A binder at this site faced a mixed chemical problem: a surface built almost entirely of loops, where exposed aromatic rings lay among aspartates, asparagines and glycines. Covering the rings meant also accommodating polar groups that would otherwise be solvated by water. The target was a discoidin domain-containing protein from Bacillales, possibly a single domain of it, and the binder was a 71-residue minibinder that engaged it with two helices. All structures and binding effects described here were computational predictions, not measurements.

Target sequence: MYAIYDKANVDVTVTGQTGLVKIPQAQMTATSTSFQPGDDPSNALDGDVNTWWHIKWFGTDPLPQSIILNLGGAYKISKLDYLPRPDGGNGTITAYNIYVSQDGVQYTKVASGAWLQNNLLKEVNFAPVNASYIKLEATAGSGGFASASELNVYKIIEAPTLQYGNVRRKAGHCSSSGEIGT

Starting binder sequence: NAKKTIKKIEKRIENGLKDALEYKERVKSDVKTMSSGEAEKKLEVFRNRMKLFLYDLALSQERLRELKEAQ

Folding the sequences together gives this model.
Amino acid sequence: MYAIYDKANVDVTVTGQTGLVKIPQAQMTATSTSFQPGDDPSNALDGDVNTWWHIKWFGTDPLPQSIILNLGGAYKISKLDYLPRPDGGNGTITAYNIYVSQDGVQYTKVASGAWLQNNLLKEVNFAPVNASYIKLEATAGSGGFASASELNVYKIIEAPTLQYGNVRRKAGHCSSSGEIGT
Amino acid sequence: NAKKTIKKIEKRIENGLKDALEYKERVKSDVKTMSSGEAEKKLEVFRNRMKLFLYDLALSQERLRELKEAQ
Repeated sequence: MYAIYDKANVDVTVTGQTGLVKIPQAQMTATSTSFQPGDDPSNALDGDVNTWWHIKWFGTDPLPQSIILNLGGAYKISKLDYLPRPDGGNGTITAYNIYVSQDGVQYTKVASGAWLQNNLLKEVNFAPVNASYIKLEATAGSGGFASASELNVYKIIEAPTLQYGNVRRKAGHCSSSGEIGT
Repeated sequence: NAKKTIKKIEKRIENGLKDALEYKERVKSDVKTMSSGEAEKKLEVFRNRMKLFLYDLALSQERLRELKEAQ
């Protein structure tokens, strides 16, 4: 009688998956082409849905107007979401352009579109692009204004490729390895 | 933080009212040098802009009341 068991020669390759992760709002800063004092662009990054950026109420600030986010680093990005005022008030953006920049001076358009006039979360996806800045340009909004309760930007991350099991011994070296940052 | 939110809303209301009064005075001054037709158009824009602002103010005042009562 014999019992010959082959060692588990399991060659398992796990390919890293592409994912989207919010860039933390705390590392970003915001400026705008127009704002009402007290409704500063930084209100779009404070995590408080009851504060918002709003363009200046009175004066010569017609649409289009923009809010610009400095991402606090260079990232590959592909998504922005936009939360309107929860009270359904003025400045709910209904038409927009998205621009990106690496230097904060030269901008490239990566998306344009329309959003329904309601207080539900809006999003826009675009082809992945390296950027340090993103601009949301409002071309139409409720009452002829623009406002934003919260803005979030999503960076692309790739998990490292991992191999499990018997990937050749030392002469054929069998080891499992994962490498942080590879 | 409800206290920070309350202060931000109070500041928004204060600044908005200040700017609304300045806007009213600017429109009042501007129309003195316009034809009656142009003045009427400017006053119509002014009335519409103030309606939108007063609507926003009412929403902000109601939200402020709600936040203060929750404290």

Residues belong to the binder unless assigned to the target. Each mutant was compared with the parent, the best design up to that point.

In a phrase, the predicted binding of Asn15Phe/Leu21Lys was much better. In helix 1, Asn15 had rested against target Pro37 and hydrogen-bonded to its backbone. Phe15 gave up that bond but covered both Pro37 and Gly38 of the target, a flat stretch plausibly suited to an aromatic ring. Position 21 had no persistent contact with either side chain, although its contribution could not be separated from that of Phe15. This mutant became the parent.

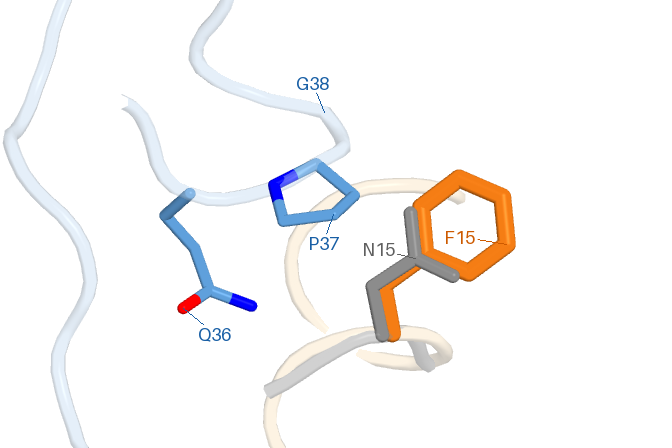
Close-up of Asn15Phe near target Gln36, Pro37 and Gly38, with the old side chain gray, the new one orange and target residues blue. Each close-up shows one of several predicted models, with close polar atoms joined by dashes; the description keeps to bonds found in a majority of the models.

Applied to this parent, Phe15Glu/Phe53Leu was predicted to be highly detrimental to binding. Glu15 still met target Pro37 but no longer covered target Gly38. In helix 2, Leu53 retained the contacts of Phe53 with target Trp57 and Phe58. Removing both rings, and introducing a carboxylate near an already acidic loop, may have outweighed gains elsewhere, including a salt bridge from Asp19 to target Lys56. The parent was retained.

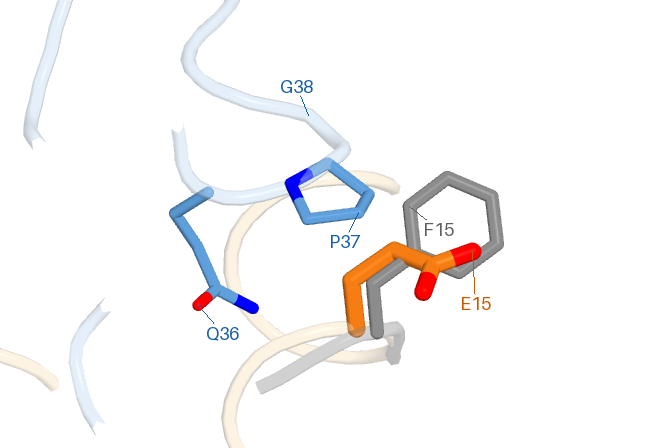
Close-up of Phe15Glu with target Gln36, Pro37 and Gly38.

All told, the Thr5Val/Phe15Val mutant was expected to bind more weakly and was set aside. Thr5, early in helix 1, had hydrogen-bonded to target Asp48; valine, similar in shape but lacking the hydroxyl, lay against target Thr51 instead. Val15 reached target Pro37 but not Gly38, and Asp19 lost its hydrogen bond to target Gln36. Either mutation could have been responsible.

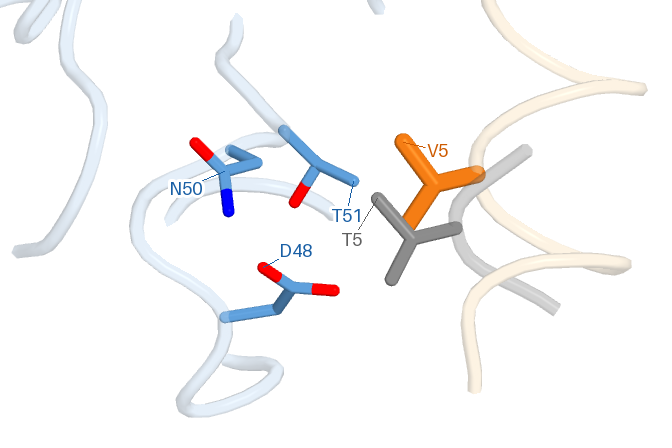
Close-up of Thr5Val with target Asp48, Asn50 and Thr51.

The computed effect of Ala58Pro was a large improvement. Neither residue at this helix 2 position made lasting contact with the target, but hydrogen bonds to the target backbone appeared elsewhere: Arg12 to Asn50, Arg49 to Gly59 and Asp56 to Asn90. Proline usually strains or bends a helix, and here it may have adjusted helix 2 so that the binder seated more closely. The mutation was carried into the parent.

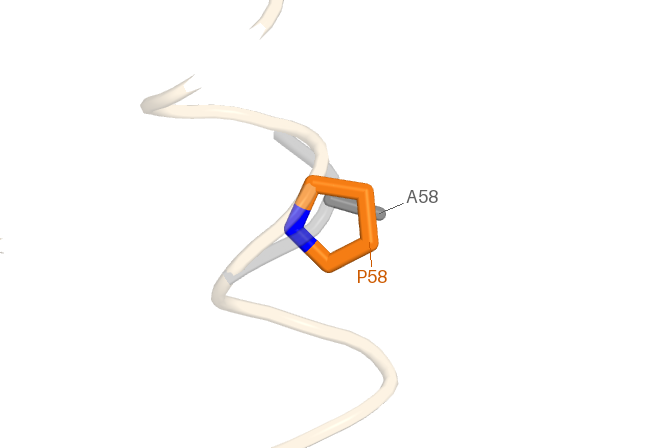
Close-up of Ala58Pro, with no target residue near enough to be drawn.

In this background, Lys11Ala was predicted to be neutral for binding. Lys11 in helix 1 had no stable partner on the target, nor did alanine acquire one. Phe15 lost contact with target Gly38 at no evident cost, suggesting that this contact alone was not decisive. Lys11 was kept.

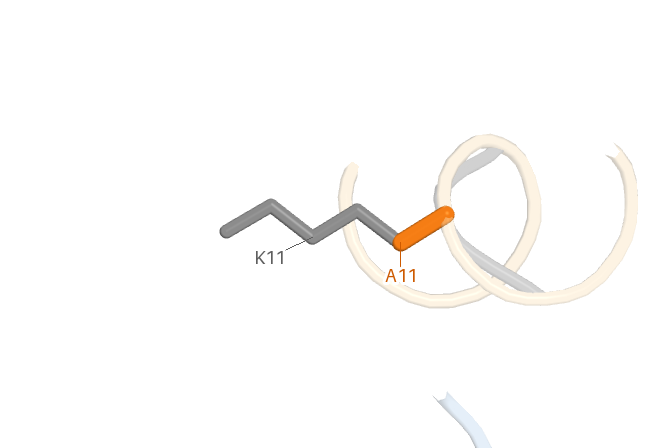
Close-up of Lys11Ala, with no target residue within drawing range.

Overall, Lys8Arg/Ser60Tyr bound far more weakly in the model and was discarded. Arg8 preserved the salt bridge to target Asp46 and the contact with target Thr51, but lacked the hydrogen bond that Lys8 had made to target Asn43. Ser60 in helix 2 had only grazed target Trp52, whereas Tyr60 lay against it and hydrogen-bonded to both that residue and target Asp39. Arg12 meanwhile lost contact with target Trp52, so the tyrosine may have intruded on space that the arginine used.

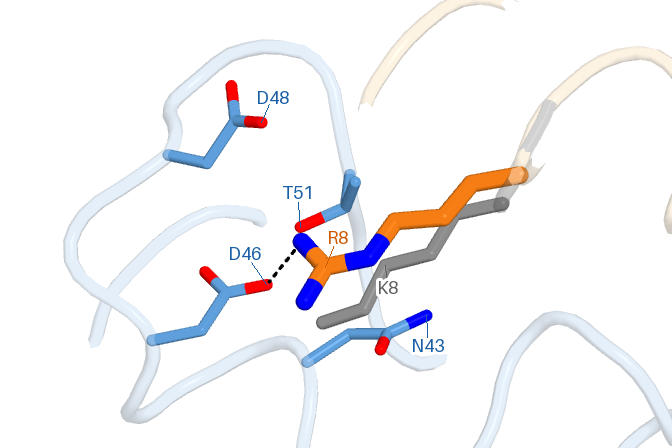
Close-up of Lys8Arg with target Asn43, Asp46, Asp48 and Thr51.

For Arg12Leu/Phe53Ile, the prediction was much worse binding. Arg12 in helix 1 had formed a salt bridge with target Asp39, leaned on target Trp52 and hydrogen-bonded to the backbone of target Asn50. Leu12 touched target Gln36, Gly38, Asp39 and Trp57 but could supply neither charge nor a side-chain hydrogen bond. Ile53 stayed against target Trp57 and Phe58 and also reached target Phe145. Loss of the arginine's polar interactions was a plausible cause, though not an isolated one, and neither mutation was kept.

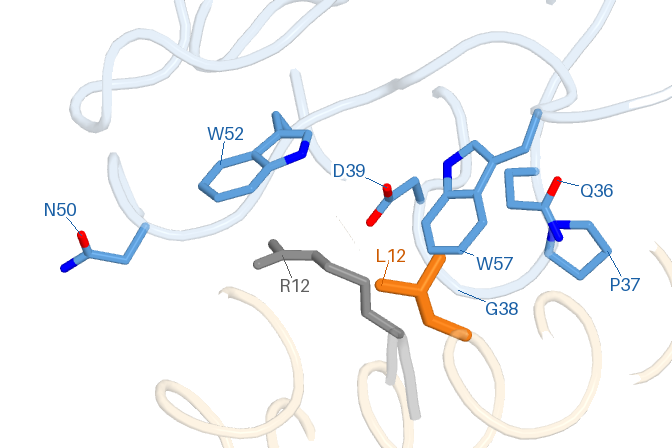
Close-up of Arg12Leu with target Gln36, Pro37, Gly38, Asp39, Asn50, Trp52 and Trp57.

Introduced together, Phe15Ser/Phe53Gly were predicted to be detrimental, and the parent stood. Ser15 traded the ring's coverage for hydrogen bonds to target Gln36 and the backbone of target Pro37, while Gly53 was left almost out of reach of target Trp57 and Phe58. The penalty was milder than that of Phe15Glu/Phe53Leu against the earlier parent. The serine's bonds may have compensated in part, but side-chain size alone did not account for these results.

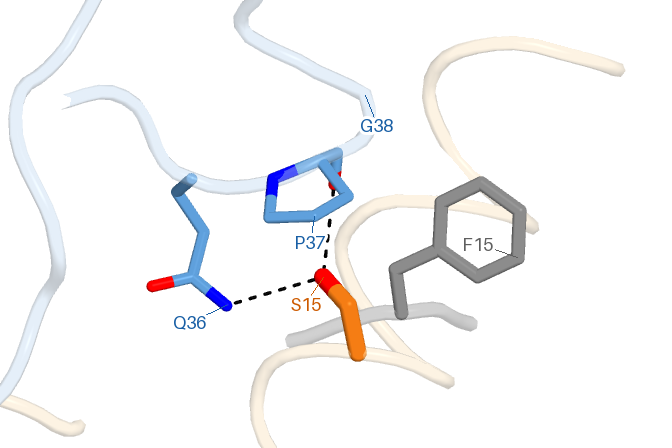
Close-up of Phe15Ser with target Gln36, Pro37 and Gly38.

On balance, the Thr5Ala/Ser60Ala mutant was expected to bind much more weakly. Ala5 lost the hydrogen bond to target Asp48 and the contacts with target Asp48 and Asn50, and Ala60 lost the marginal approach of serine to target Trp52. Lys8 also left target Thr51, while Lys11 came against target Pro37 and Gly38. Helix 1 may have shifted without the threonine to hold it, although a role for the Ser60 hydroxyl could not be excluded. Both mutations were dropped.

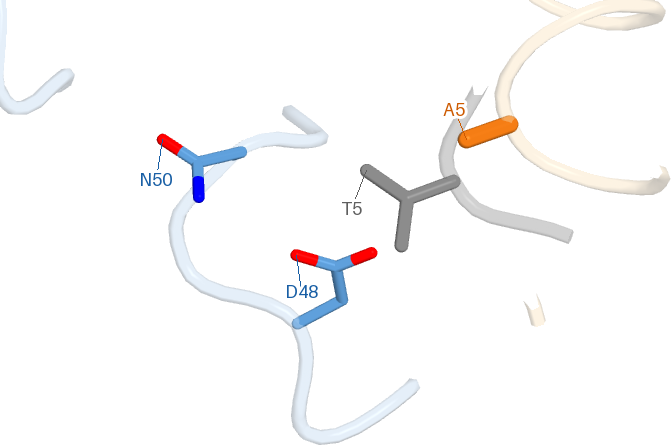
Close-up of Thr5Ala with target Asp48 and Asn50.

The predicted verdict on Arg12Ile/Asp19Asn was much worse, and no reliable binding arrangement emerged, so new contacts could not be assigned. Isoleucine could not reproduce the salt bridge of Arg12 to target Asp39. Asparagine removed the charge from Asp19, a helix 1 residue that had hydrogen-bonded to target Gln36 and adjoined target Phe58. The result was consistent with a need for Arg12 without establishing it, and the parent was unchanged.

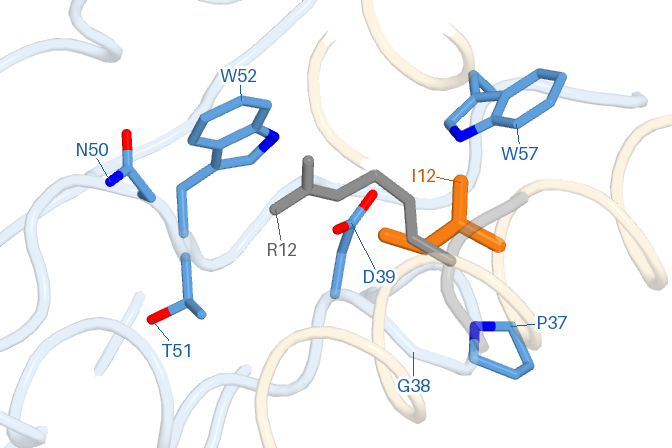
Close-up of Arg12Ile with target Pro37, Gly38, Asp39, Asn50, Thr51, Trp52 and Trp57.

On its own, Met50Ala was predicted to be detrimental to binding. Met50 in helix 2 had lain against target Phe58, which alanine scarcely reached. Asp19 also lost contact with that ring, and Arg26 lost a hydrogen bond to its backbone. The long, flexible methionine probably helped complete a nonpolar enclosure for the ring, and it was retained.

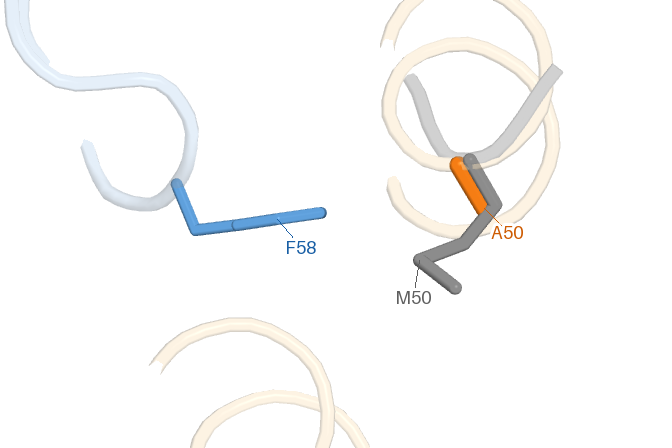
Close-up of Met50Ala with target Phe58.

Taken as a whole, Thr5Gln/Asp19Tyr bound far more weakly in the prediction and was not adopted. Gln5 still hydrogen-bonded to target Asp48 but lacked the threonine's close fit against target Asp48 and Asn50. Tyr19 contacted target Pro37, Lys56 and Phe58, at the expense of the hydrogen bond to target Gln36. Arg12 also came away from target Trp52 and the backbone of target Asn50, suggesting that the larger side chains displaced helix 1.

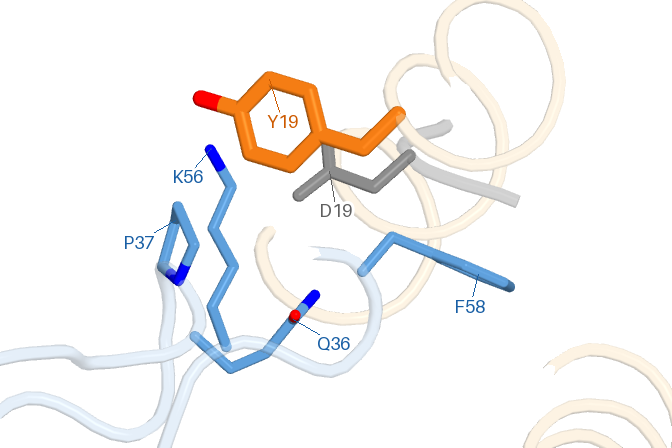
Close-up of Asp19Tyr with target Gln36, Pro37, Lys56 and Phe58.

Put briefly, Thr5Arg/Leu59Ile was computed to be much worse. Arg5 formed a salt bridge with target Asp48 but, like glutamine, did not nestle against the loop. In helix 2, Leu59 had rested on target Asp87, and the β-branched isoleucine lost that contact. Charge complementarity at position 5 was thus not enough to offset these changes, and the parent was kept.

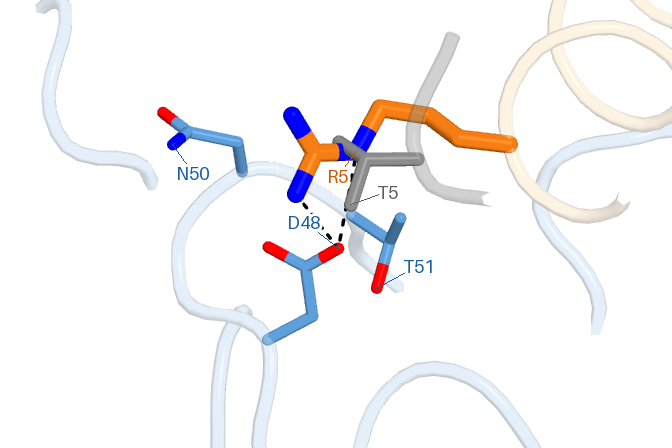
Close-up of Thr5Arg with target Asp48, Asn50 and Thr51.

Applied to the same parent, Arg63Lys was predicted to be neutral. Arg63, late in helix 2, had hydrogen-bonded to target Asn50, whereas Lys63 simply lay alongside it. Thr5 lost contact with target Asn50, and Phe15 with target Gly38. The hydrogen bond appeared dispensable when a long cationic side chain remained, but the mutation offered no advantage and was not carried forward.

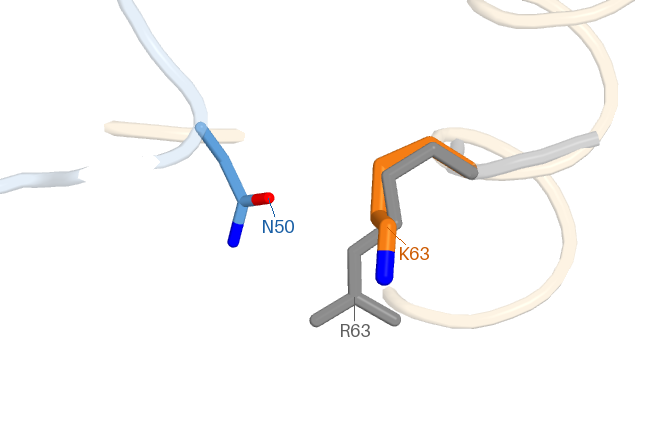
Close-up of Arg63Lys with target Asn50.

All told, the Arg49Val/Tyr55Gly mutant was expected to bind more strongly. Arg49 in helix 2 had hydrogen-bonded to the backbone of target Trp57 and Gly59 and touched target Phe58 and Phe145; Val49 kept only the contact with target Phe58. Neither tyrosine nor glycine at position 55 engaged the target consistently, and Arg26 lost its bond to the backbone of target Phe58. The contacts did not explain the gain. A lower desolvation cost at position 49 or a change in helix 2 near Pro58 was conceivable. This mutant became the parent.

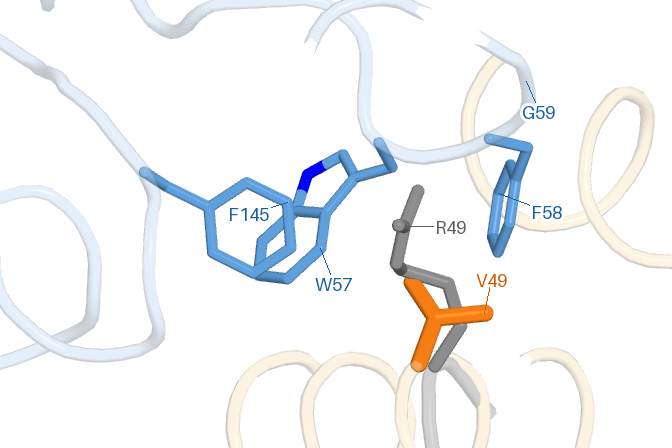
Close-up of Arg49Val with target Trp57, Phe58, Gly59 and Phe145.

The modelled outcome of Phe53Arg/Ser60Ala was a large loss of binding. Arg53 still adjoined target Trp57 and Phe58 and reached target Phe145, but it placed a charge among rings where phenylalanine had been. Ala60 again lost the faint contact with target Trp52, and the distant Thr5 disengaged from target Asp48 and Asn50, suggesting a wider shift. Both mutants containing Ser60Ala had fared poorly, so the loss could not be assigned to arginine alone. The parent was retained.

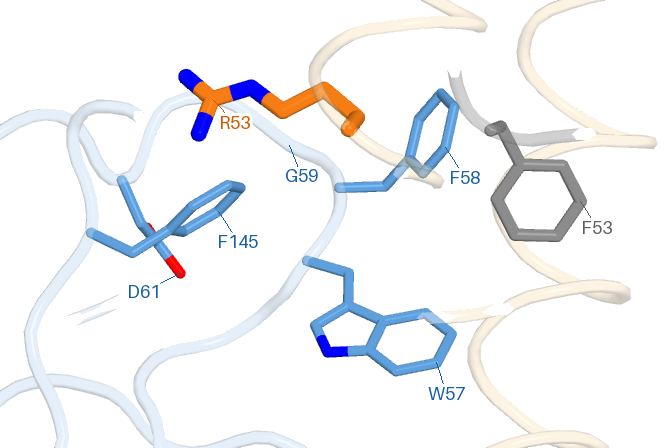
Close-up of Phe53Arg, with the old binder superimposed on the new pose, showing target Trp57, Phe58, Gly59, Asp61 and Phe145.

The best design overall carried Asn15Phe/Leu21Lys/Arg49Val/Tyr55Gly/Ala58Pro. It was predicted to bind far better than the starting design, and its interface was modelled with confidence.

Final binder sequence: NAKKTIKKIEKRIEFGLKDAKEYKERVKSDVKTMSSGEAEKKLEVFRNVMKLFLGDLPLSQERLRELKEAQ

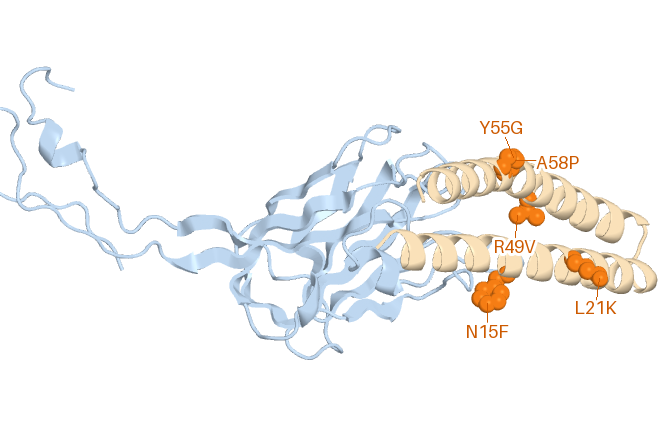
The whole final complex, with the target pale blue, the binder pale orange and side chains that differ from the start shown as orange spheres.

The predictions favored a largely nonpolar enclosure for target Phe58, formed by Ala20, Tyr23, Val49, Met50 and Phe53, with Asp19 at its edge bonding to target Gln36. Phe53 also met target Trp57, Leu52 covered target Gly143 and Phe145, and an aromatic ring at position 15 suited target Pro37 and Gly38. On the polar side, they favored a compact hydroxyl-bearing residue at position 5 for target Asp48, lysine at 8 for target Asn43 and Asp46, and arginine at 12 for target Asp39 and Trp52. Asp56 paired with target Arg85 and Asn90, and Leu59 rested on target Asp87, while position 63 accepted either arginine or lysine. Away from direct contact, proline was favored at 58, and position 11 tolerated alanine.

The predictions disfavored shortening Met50 to alanine. They also disfavored mutants that put an aliphatic residue at 12, replaced Thr5, Asp19 or Ser60, or removed the rings at 15 and 53, although that evidence came from paired mutations. Added hydrogen bonds or salt bridges did not reliably help, and were generally a poor exchange when existing contacts were disturbed.